# A helical minibinder on the surface of a cyclin-like domain

The surface that the binder covers on its target, a cyclin-like domain-containing protein, is formed by several helices and their adjoining loops. It combines aromatic and aliphatic side chains with a scattering of polar and charged ones. All structures and binding outcomes described here are computed, and none has been measured in an assay.

Target sequence: MAGAQEKWYFTKDQLQNSPSRKCGLDADKELAYRQQAANLIQDMGQRLQVSQLCINTAIVYMHRFYAFHSFTQFHRNAIAAAALFLAAKVEEQPRKLEYVIKVAHVCLHRGEGVNALTSEQYQEQI

Starting minibinder, 70 residues: DNFDDIIDEAIVALILLAMAVEGIDNEDEIREFAESILREYYPDASDDDIEERAERLMERAIDKYFNSLQ

Co-folded model of the target and the binder:
């Protein structure tokens, strides 16, 4: 039981066949995008005042989505917002979709750095 | 000015997410989910318009889901 399902199998899957890797995204960029989406979900969830349980559920949803789909086809910001909206609904703390989208925009423009997206760039990617 | 498009793309993303993370392939559940969101934002739309739009968004999401797996 223990040996066959362990880290060896998971490591092979990590190395060879993520959908993002198949679409040409290198491993470092995929890791960065996963962290950026998780950070965005955390920031949005705090502003929306949902529980940490809800935030964690949304982060899990995002990671599971990108186990099946590539970051090059589905922008991380759109999926982060969707994951939090769905998690909030599932955890009985629903927020209006319009408000989730507005909070995502606010979080993406907080601090106004080189990584900030404009409203137009955000809208174009979702 | 493009609010309808933003809502449509958000619903498509939500359907794709639900299919990926919960394994939902029940079209009735997907359709009802899309309809509930559309009724929130378009309370004056007829039931027929809501149902037709939800059907189109569900079909778009299903197409994207299976095309992206290839």
């Amino acid at each position: 039981m223990a040996g066959a399902q362990e880290k060896w199998y998971f490591t092979k899957d990590q190395l060879q066949n993520s959908p993002s890797r198949k679409c040409g995204l290198d491993a470092d960029k995929e890791l960065a995008y996963r962290q950026q989406a998780a950070n965005l979900i955390q920031d949005m969830g705090q502003r929306l005042q949902v529980s940490q349980l809800c935030i964690n559920t949304a982060i899990v949803y995002m990671h599971r989505f990108y186990a099946f789909h590539s970051f090059t086809q589905f922008h991380r910001n759109a999926i982060a917002a969707a994951a939090l909206f769905l998690a909030a609904k599932v955890e009985e703390q629903p927020r209006k979709l319009e408000y989730v989208i507005k909070v995502a925009h606010v979080c993406l423009h907080r601090g106004e750095g080189v990584n900030a997206l404009t409203s137009e760039q955000y809208q174009e990617q979702i | 000015d493009n609010f309808d498009d933003i809502i449509d793309e958000a619903i498509v993303a939500l359907i794709l997410l639900a299919m990926a993370v919960e394994g939902i392939d029940n079209e009735d559940e997907i359709r009802e989910f899309a309809e509930s969101i559309l009724r929130e934002y378009y309370p004056d739309a007829s039931d027929d318009d809501i149902e037709e739009r939800a059907e189109r968004l569900m079909e778009r999401a299903i197409d994207k889901y299976f095309n992206s797996l290839q």

Helix 1 of the binder lies across target residues Y61, F65, A82, A83, F85, L86 and L97. Helix 2 reaches the target's L97 and E98, and helix 3 meets the target loop carrying H69 and F74. Each round makes one or more substitutions in the template, meaning the best design so far, and is judged against it.

## The H69 loop and the central hydrophobic surface

Round 1 makes S68Y in helix 3, where the serine hydrogen-bonds to target H69 and rests against F74. In terms of predicted binding, this is a step backward from the template. The tyrosine contacts target Q73 and F74, and binder A20 reaches target F68, but these additions apparently fail to compensate for the lost hydrogen bond.

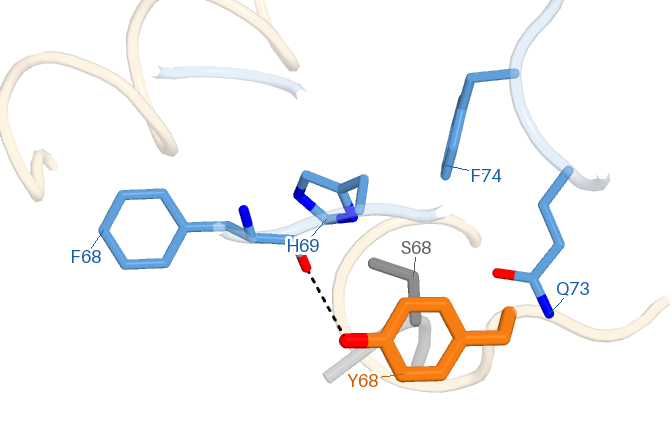
S68Y beside target F68, H69, Q73 and F74, with the old side chain in gray, the new one in orange and target residues in blue. Only one of the repeated predictions is pictured each time, with dashes for its possible hydrogen bonds; some don't hold up in repeat predictions, and the text doesn't count them.

Round 2 makes L17D in helix 1, replacing a leucine that lies among target Y61, F65, A82, A83 and L86. The variant's computed affinity falls far below the template's. It cannot be placed reliably on the target, probably because burying a carboxylate among nonpolar groups strips away its water without supplying a counter-charge.

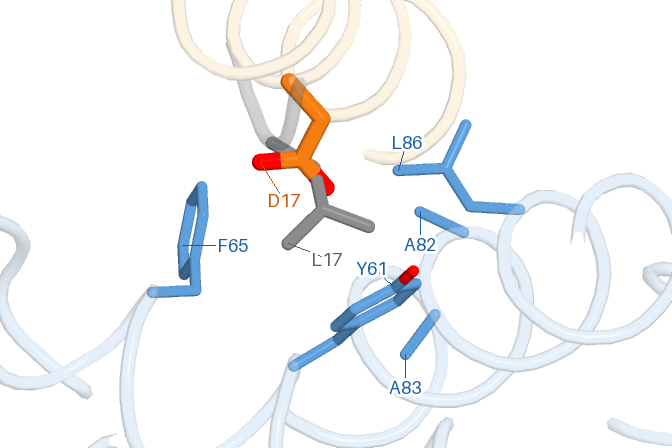
L17D with target Y61, F65, A82, A83 and L86.

Round 3 makes A20Q one turn along, where the alanine touches target F65. According to the structural model, binding decreases. No dependable bound arrangement emerges, so there are no new contacts to explain the loss.

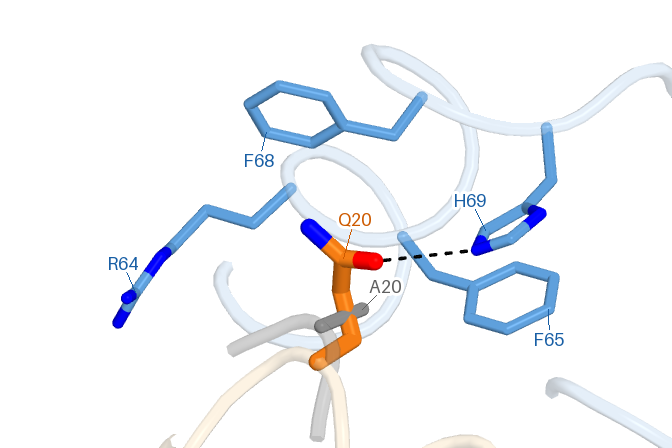
A20Q with target R64, F65, F68 and H69.

## Helices 1 and 2 along the target face

Round 4 makes I37W in helix 2, whose isoleucine only grazes target F85 and L97. The resulting binder is predicted to be looser than the template. The tryptophan leans on target F85 without engaging L97, which suggests that its bulky ring fits this space poorly.

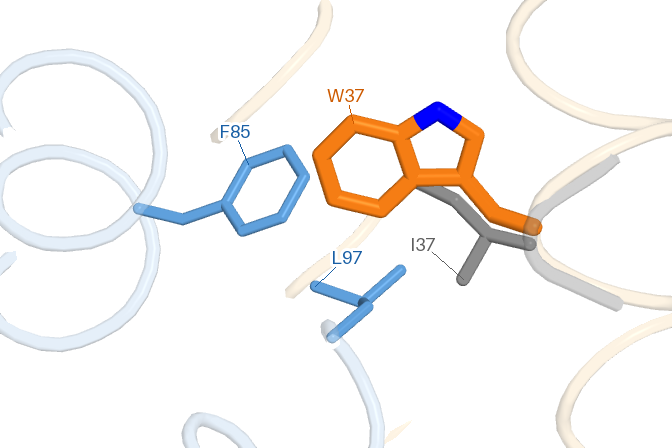
I37W with target F85 and L97, the old binder superimposed on the new pose.

Round 5 makes E9Q in helix 1, where the glutamate lies against target I126. There is reason to expect that binding becomes neither stronger nor weaker. The glutamine has no persistent partner, so both the charge and the earlier contact seem dispensable.

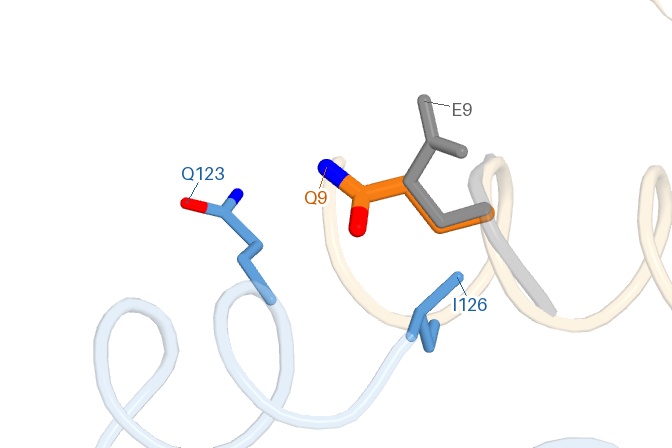
E9Q with target Q123 and I126.

Round 6 makes A13G, removing a helix 1 methyl group in marginal contact with target I79 and A82. In terms of predicted binding, this is a large step backward. The model finds no reliable placement. Such light contacts hardly explain the loss, and a plausible cause is that flexible glycine destabilizes the helix.

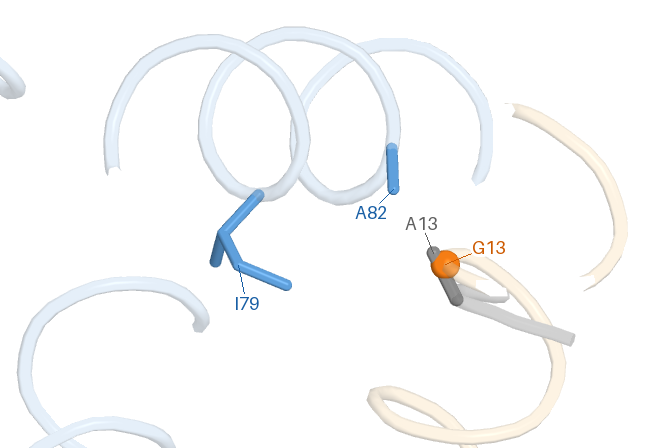
A13G with target I79 and A82.

## Helix 3 beside F74

Round 7 makes S68A, again replacing the serine that bonds to target H69 and touches F74. Modelled affinity decreases, and the starting design remains the template. The alanine still touches F74, while binder F3 and A20 gain contacts with target E98 and F68, respectively. Since a larger and a smaller replacement both lose the hydrogen bond and both fare worse, the serine hydroxyl probably contributes.

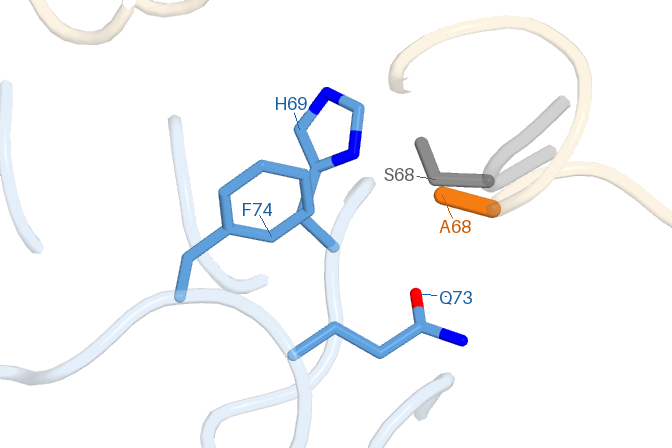
S68A with target H69, Q73 and F74.

## The surface around A82 and A83

Round 8 makes L14I in helix 1, where the leucine contacts target A82, F85 and L97. According to the structural model, binding increases greatly, and this variant becomes the template. The isoleucine has the same partners, so the contacts alone do not explain the gain. Its branch at the β-carbon, next to the backbone, may fit the surface better or leave less motion to be lost on binding.

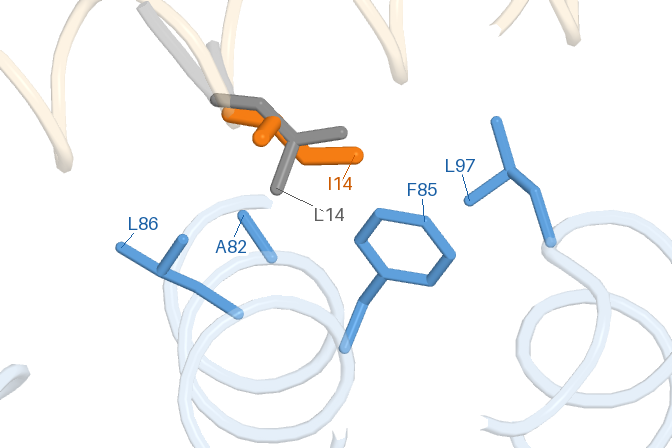
L14I with target A82, F85, L86 and L97.

Round 9 makes L17V, shortening the leucine that spans target Y61, F65, A82, A83 and L86. The binder is predicted to be tighter, and L17V joins L14I in the template. The valine sits against target I79 and A83, and binder L69 gains a contact with target F68. A compact nonpolar side chain may let the helices settle more favorably.

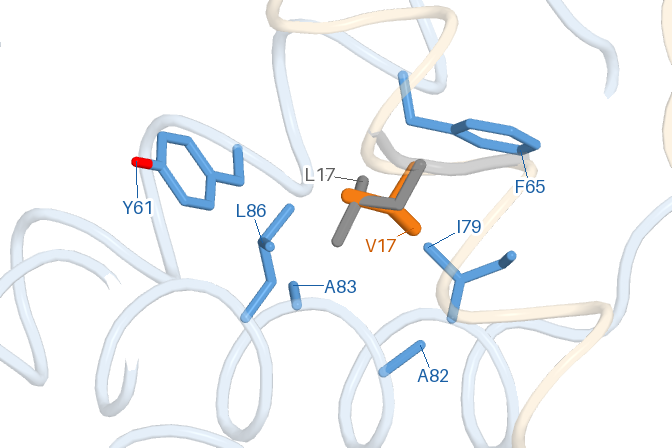
L17V with target Y61, F65, I79, A82, A83 and L86.

Round 10 makes I14V, trimming the isoleucine that meets target A82, F85 and L97. Binding is expected to stay about the same, and the template keeps isoleucine. The valine retains A82 and F85 but loses L97, while binder F3 reaches target E98. This supports the inference that β-branching matters more here than length.

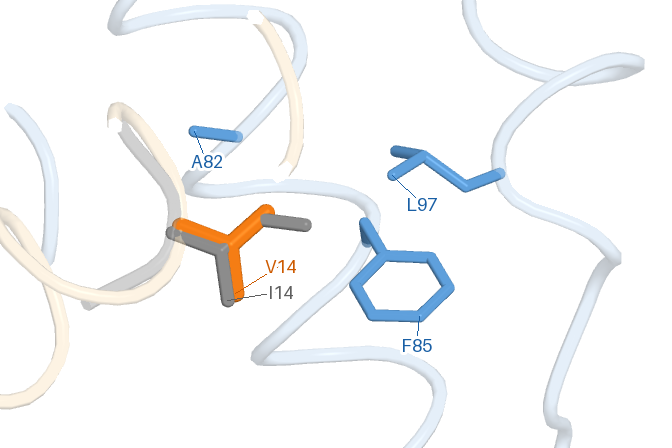
I14V with target A82, F85 and L97.

## The flanks at F68 and K89

Round 11 makes L69A near the end of helix 3, where the leucine lies against target F68 and H69. In terms of predicted binding, this is neither a gain nor a loss, and the template stands. The alanine merely brushes target Q73, implying that the leucine's contacts add little.

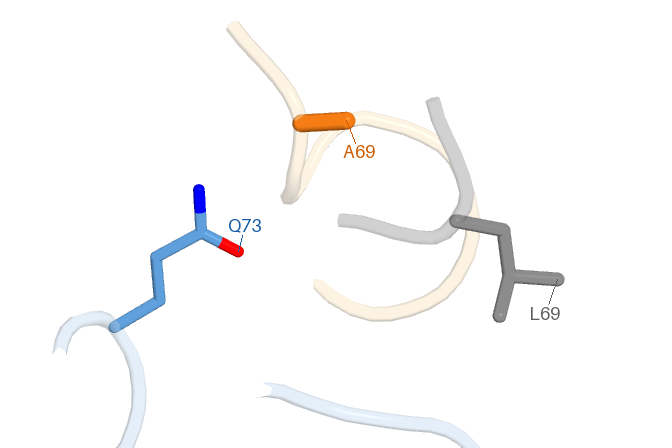
L69A with target Q73, the old binder superimposed on the new pose.

Round 12 makes F33W in helix 2, whose phenylalanine rests on target K89. The variant's computed affinity roughly matches the template's, and it is not retained. The larger ring reaches target L86 as well as K89, apparently without net benefit.

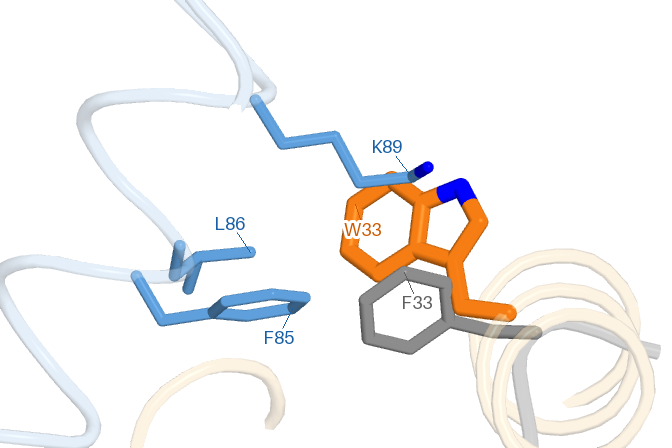
F33W with target F85, L86 and K89.

## The aromatic patch at F65 and the periphery

Round 13 makes N2L+L16F in helix 1. The asparagine has no lasting target contact, whereas the leucine touches target F65 and F74. According to the structural model, binding is essentially unaffected, and neither substitution is kept. Binder L2 now meets target S119, E120 and Q123, and F16 adds target I79. Binder A13 also gains target A78, and V17 gains target Y61 and A82. However, binder S68 loses its hydrogen bond to target H69, which may offset the added packing.

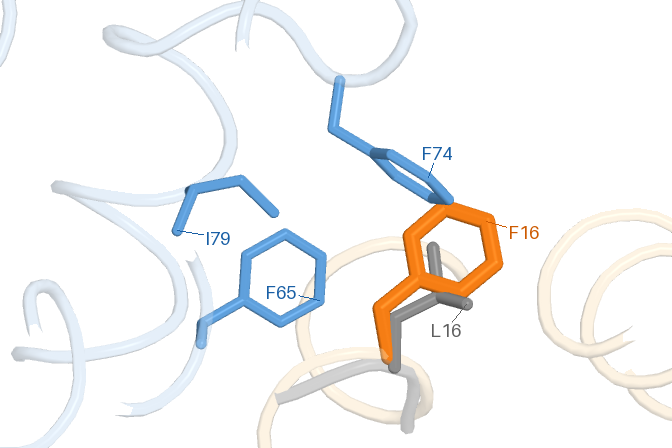
L16F with target F65, F74 and I79.

Round 14 makes V17L+E40R. The valine contacts target I79 and A83, and the helix 2 glutamate skims target K96. The binder is predicted to be looser than the template. The leucine recovers its original partners, while the arginine finds no stable one. Reversing round 9 could account for the loss, although a positive charge near K96 may also contribute.

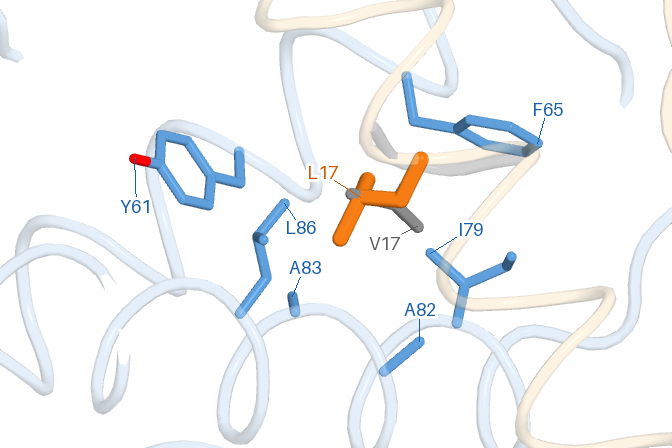
V17L with target Y61, F65, I79, A82, A83 and L86.

Round 15 makes A20E+F33W, at residues touching target F65 and K89, respectively. There is reason to expect little change in binding, and the template is unaltered. Binder E20 lies against target F65 and F68 and hydrogen-bonds to H69, while W33 again adds target L86. Binder E40 gains contact with target K96 and S68 bonds to target Q73, but binder Y41 loses its bond to the target's L97 backbone. These changes may cancel. Position 20 can apparently accommodate a long polar side chain in this setting, so size alone is unlikely to explain A20Q.

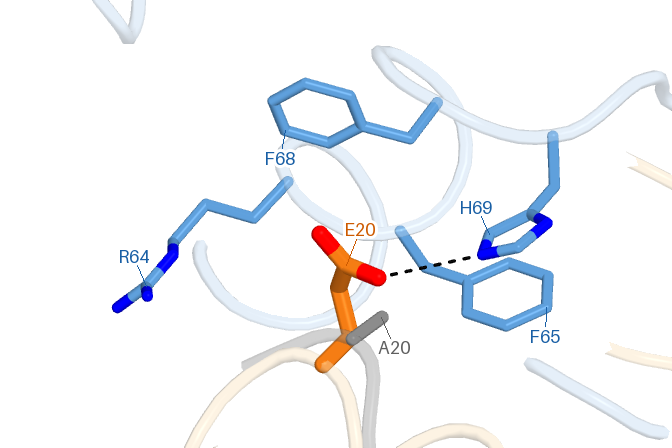
A20E with target R64, F65, F68 and H69.

## The segment from K96 to E98

Round 16 makes A13S+Y41D. The alanine lightly touches target A78 and A82, and the helix 2 tyrosine lies against target L97 and E98, hydrogen-bonding to their backbone. In terms of predicted binding, the pair is an improvement and is carried forward. The serine makes only glancing contact with target A78, I79 and A82. The aspartate bonds to the same stretch of backbone and contacts target K96 and L97, while binder F3 gains target E98 and binder I7 gains target L97 and I101.

A carboxylate suits the exposed backbone amides at the start of a helix, and the target's positive K96 may offset repulsion from its nearby E98. The shorter side chain may also make room for helix 1. Neither substitution is tested alone, however, so the gain belongs to the pair.

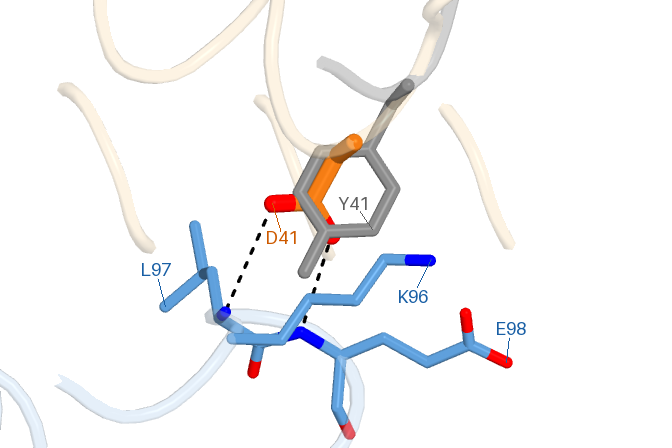
Y41D with target K96, L97 and E98.

## The interface as a whole

The best design is A13S+L14I+L17V+Y41D. It is predicted to bind far better than the starting design, and its interface is modelled with confidence.

Final sequence: DNFDDIIDEAIVSIILVAMAVEGIDNEDEIREFAESILREDYPDASDDDIEERAERLMERAIDKYFNSLQ

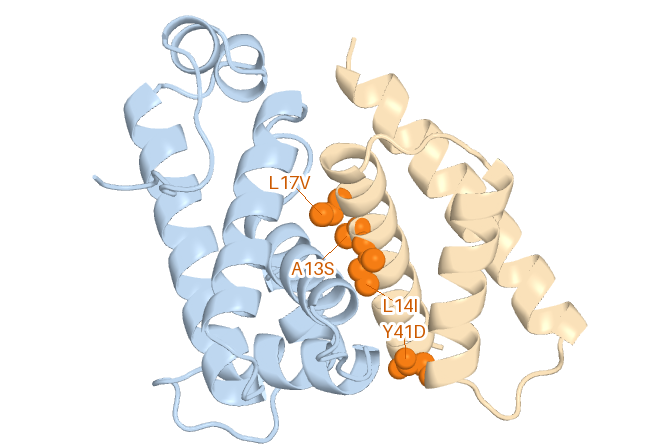
The final complex, with the target in pale blue, the binder in pale orange and the side chains that differ from the start as orange spheres.

The predictions favor an interface carried by helix 1, with compact, β-branched nonpolar side chains at its center: isoleucine or valine at position 14 against target A82 and F85, and valine at 17 against target F65, I79, A83 and L86. Binder I6, I7, A10, L16 and V21 extend this nonpolar face, although none is tested individually. On the flanks, the predictions favor serine at 68, bonded to target H69, and aspartate at 41, bonded to the target's L97 and E98 backbone, the latter in combination with serine at 13.

They weigh most heavily against aspartate at binder position 17 and glycine at 13, and also against glutamine at 20, tryptophan at 37, and tyrosine or alanine at 68. Larger side chains at 2, 16 and 33 bring no predicted advantage in the variants tried, which suggests that this target rewards a close central fit more than additional contacts.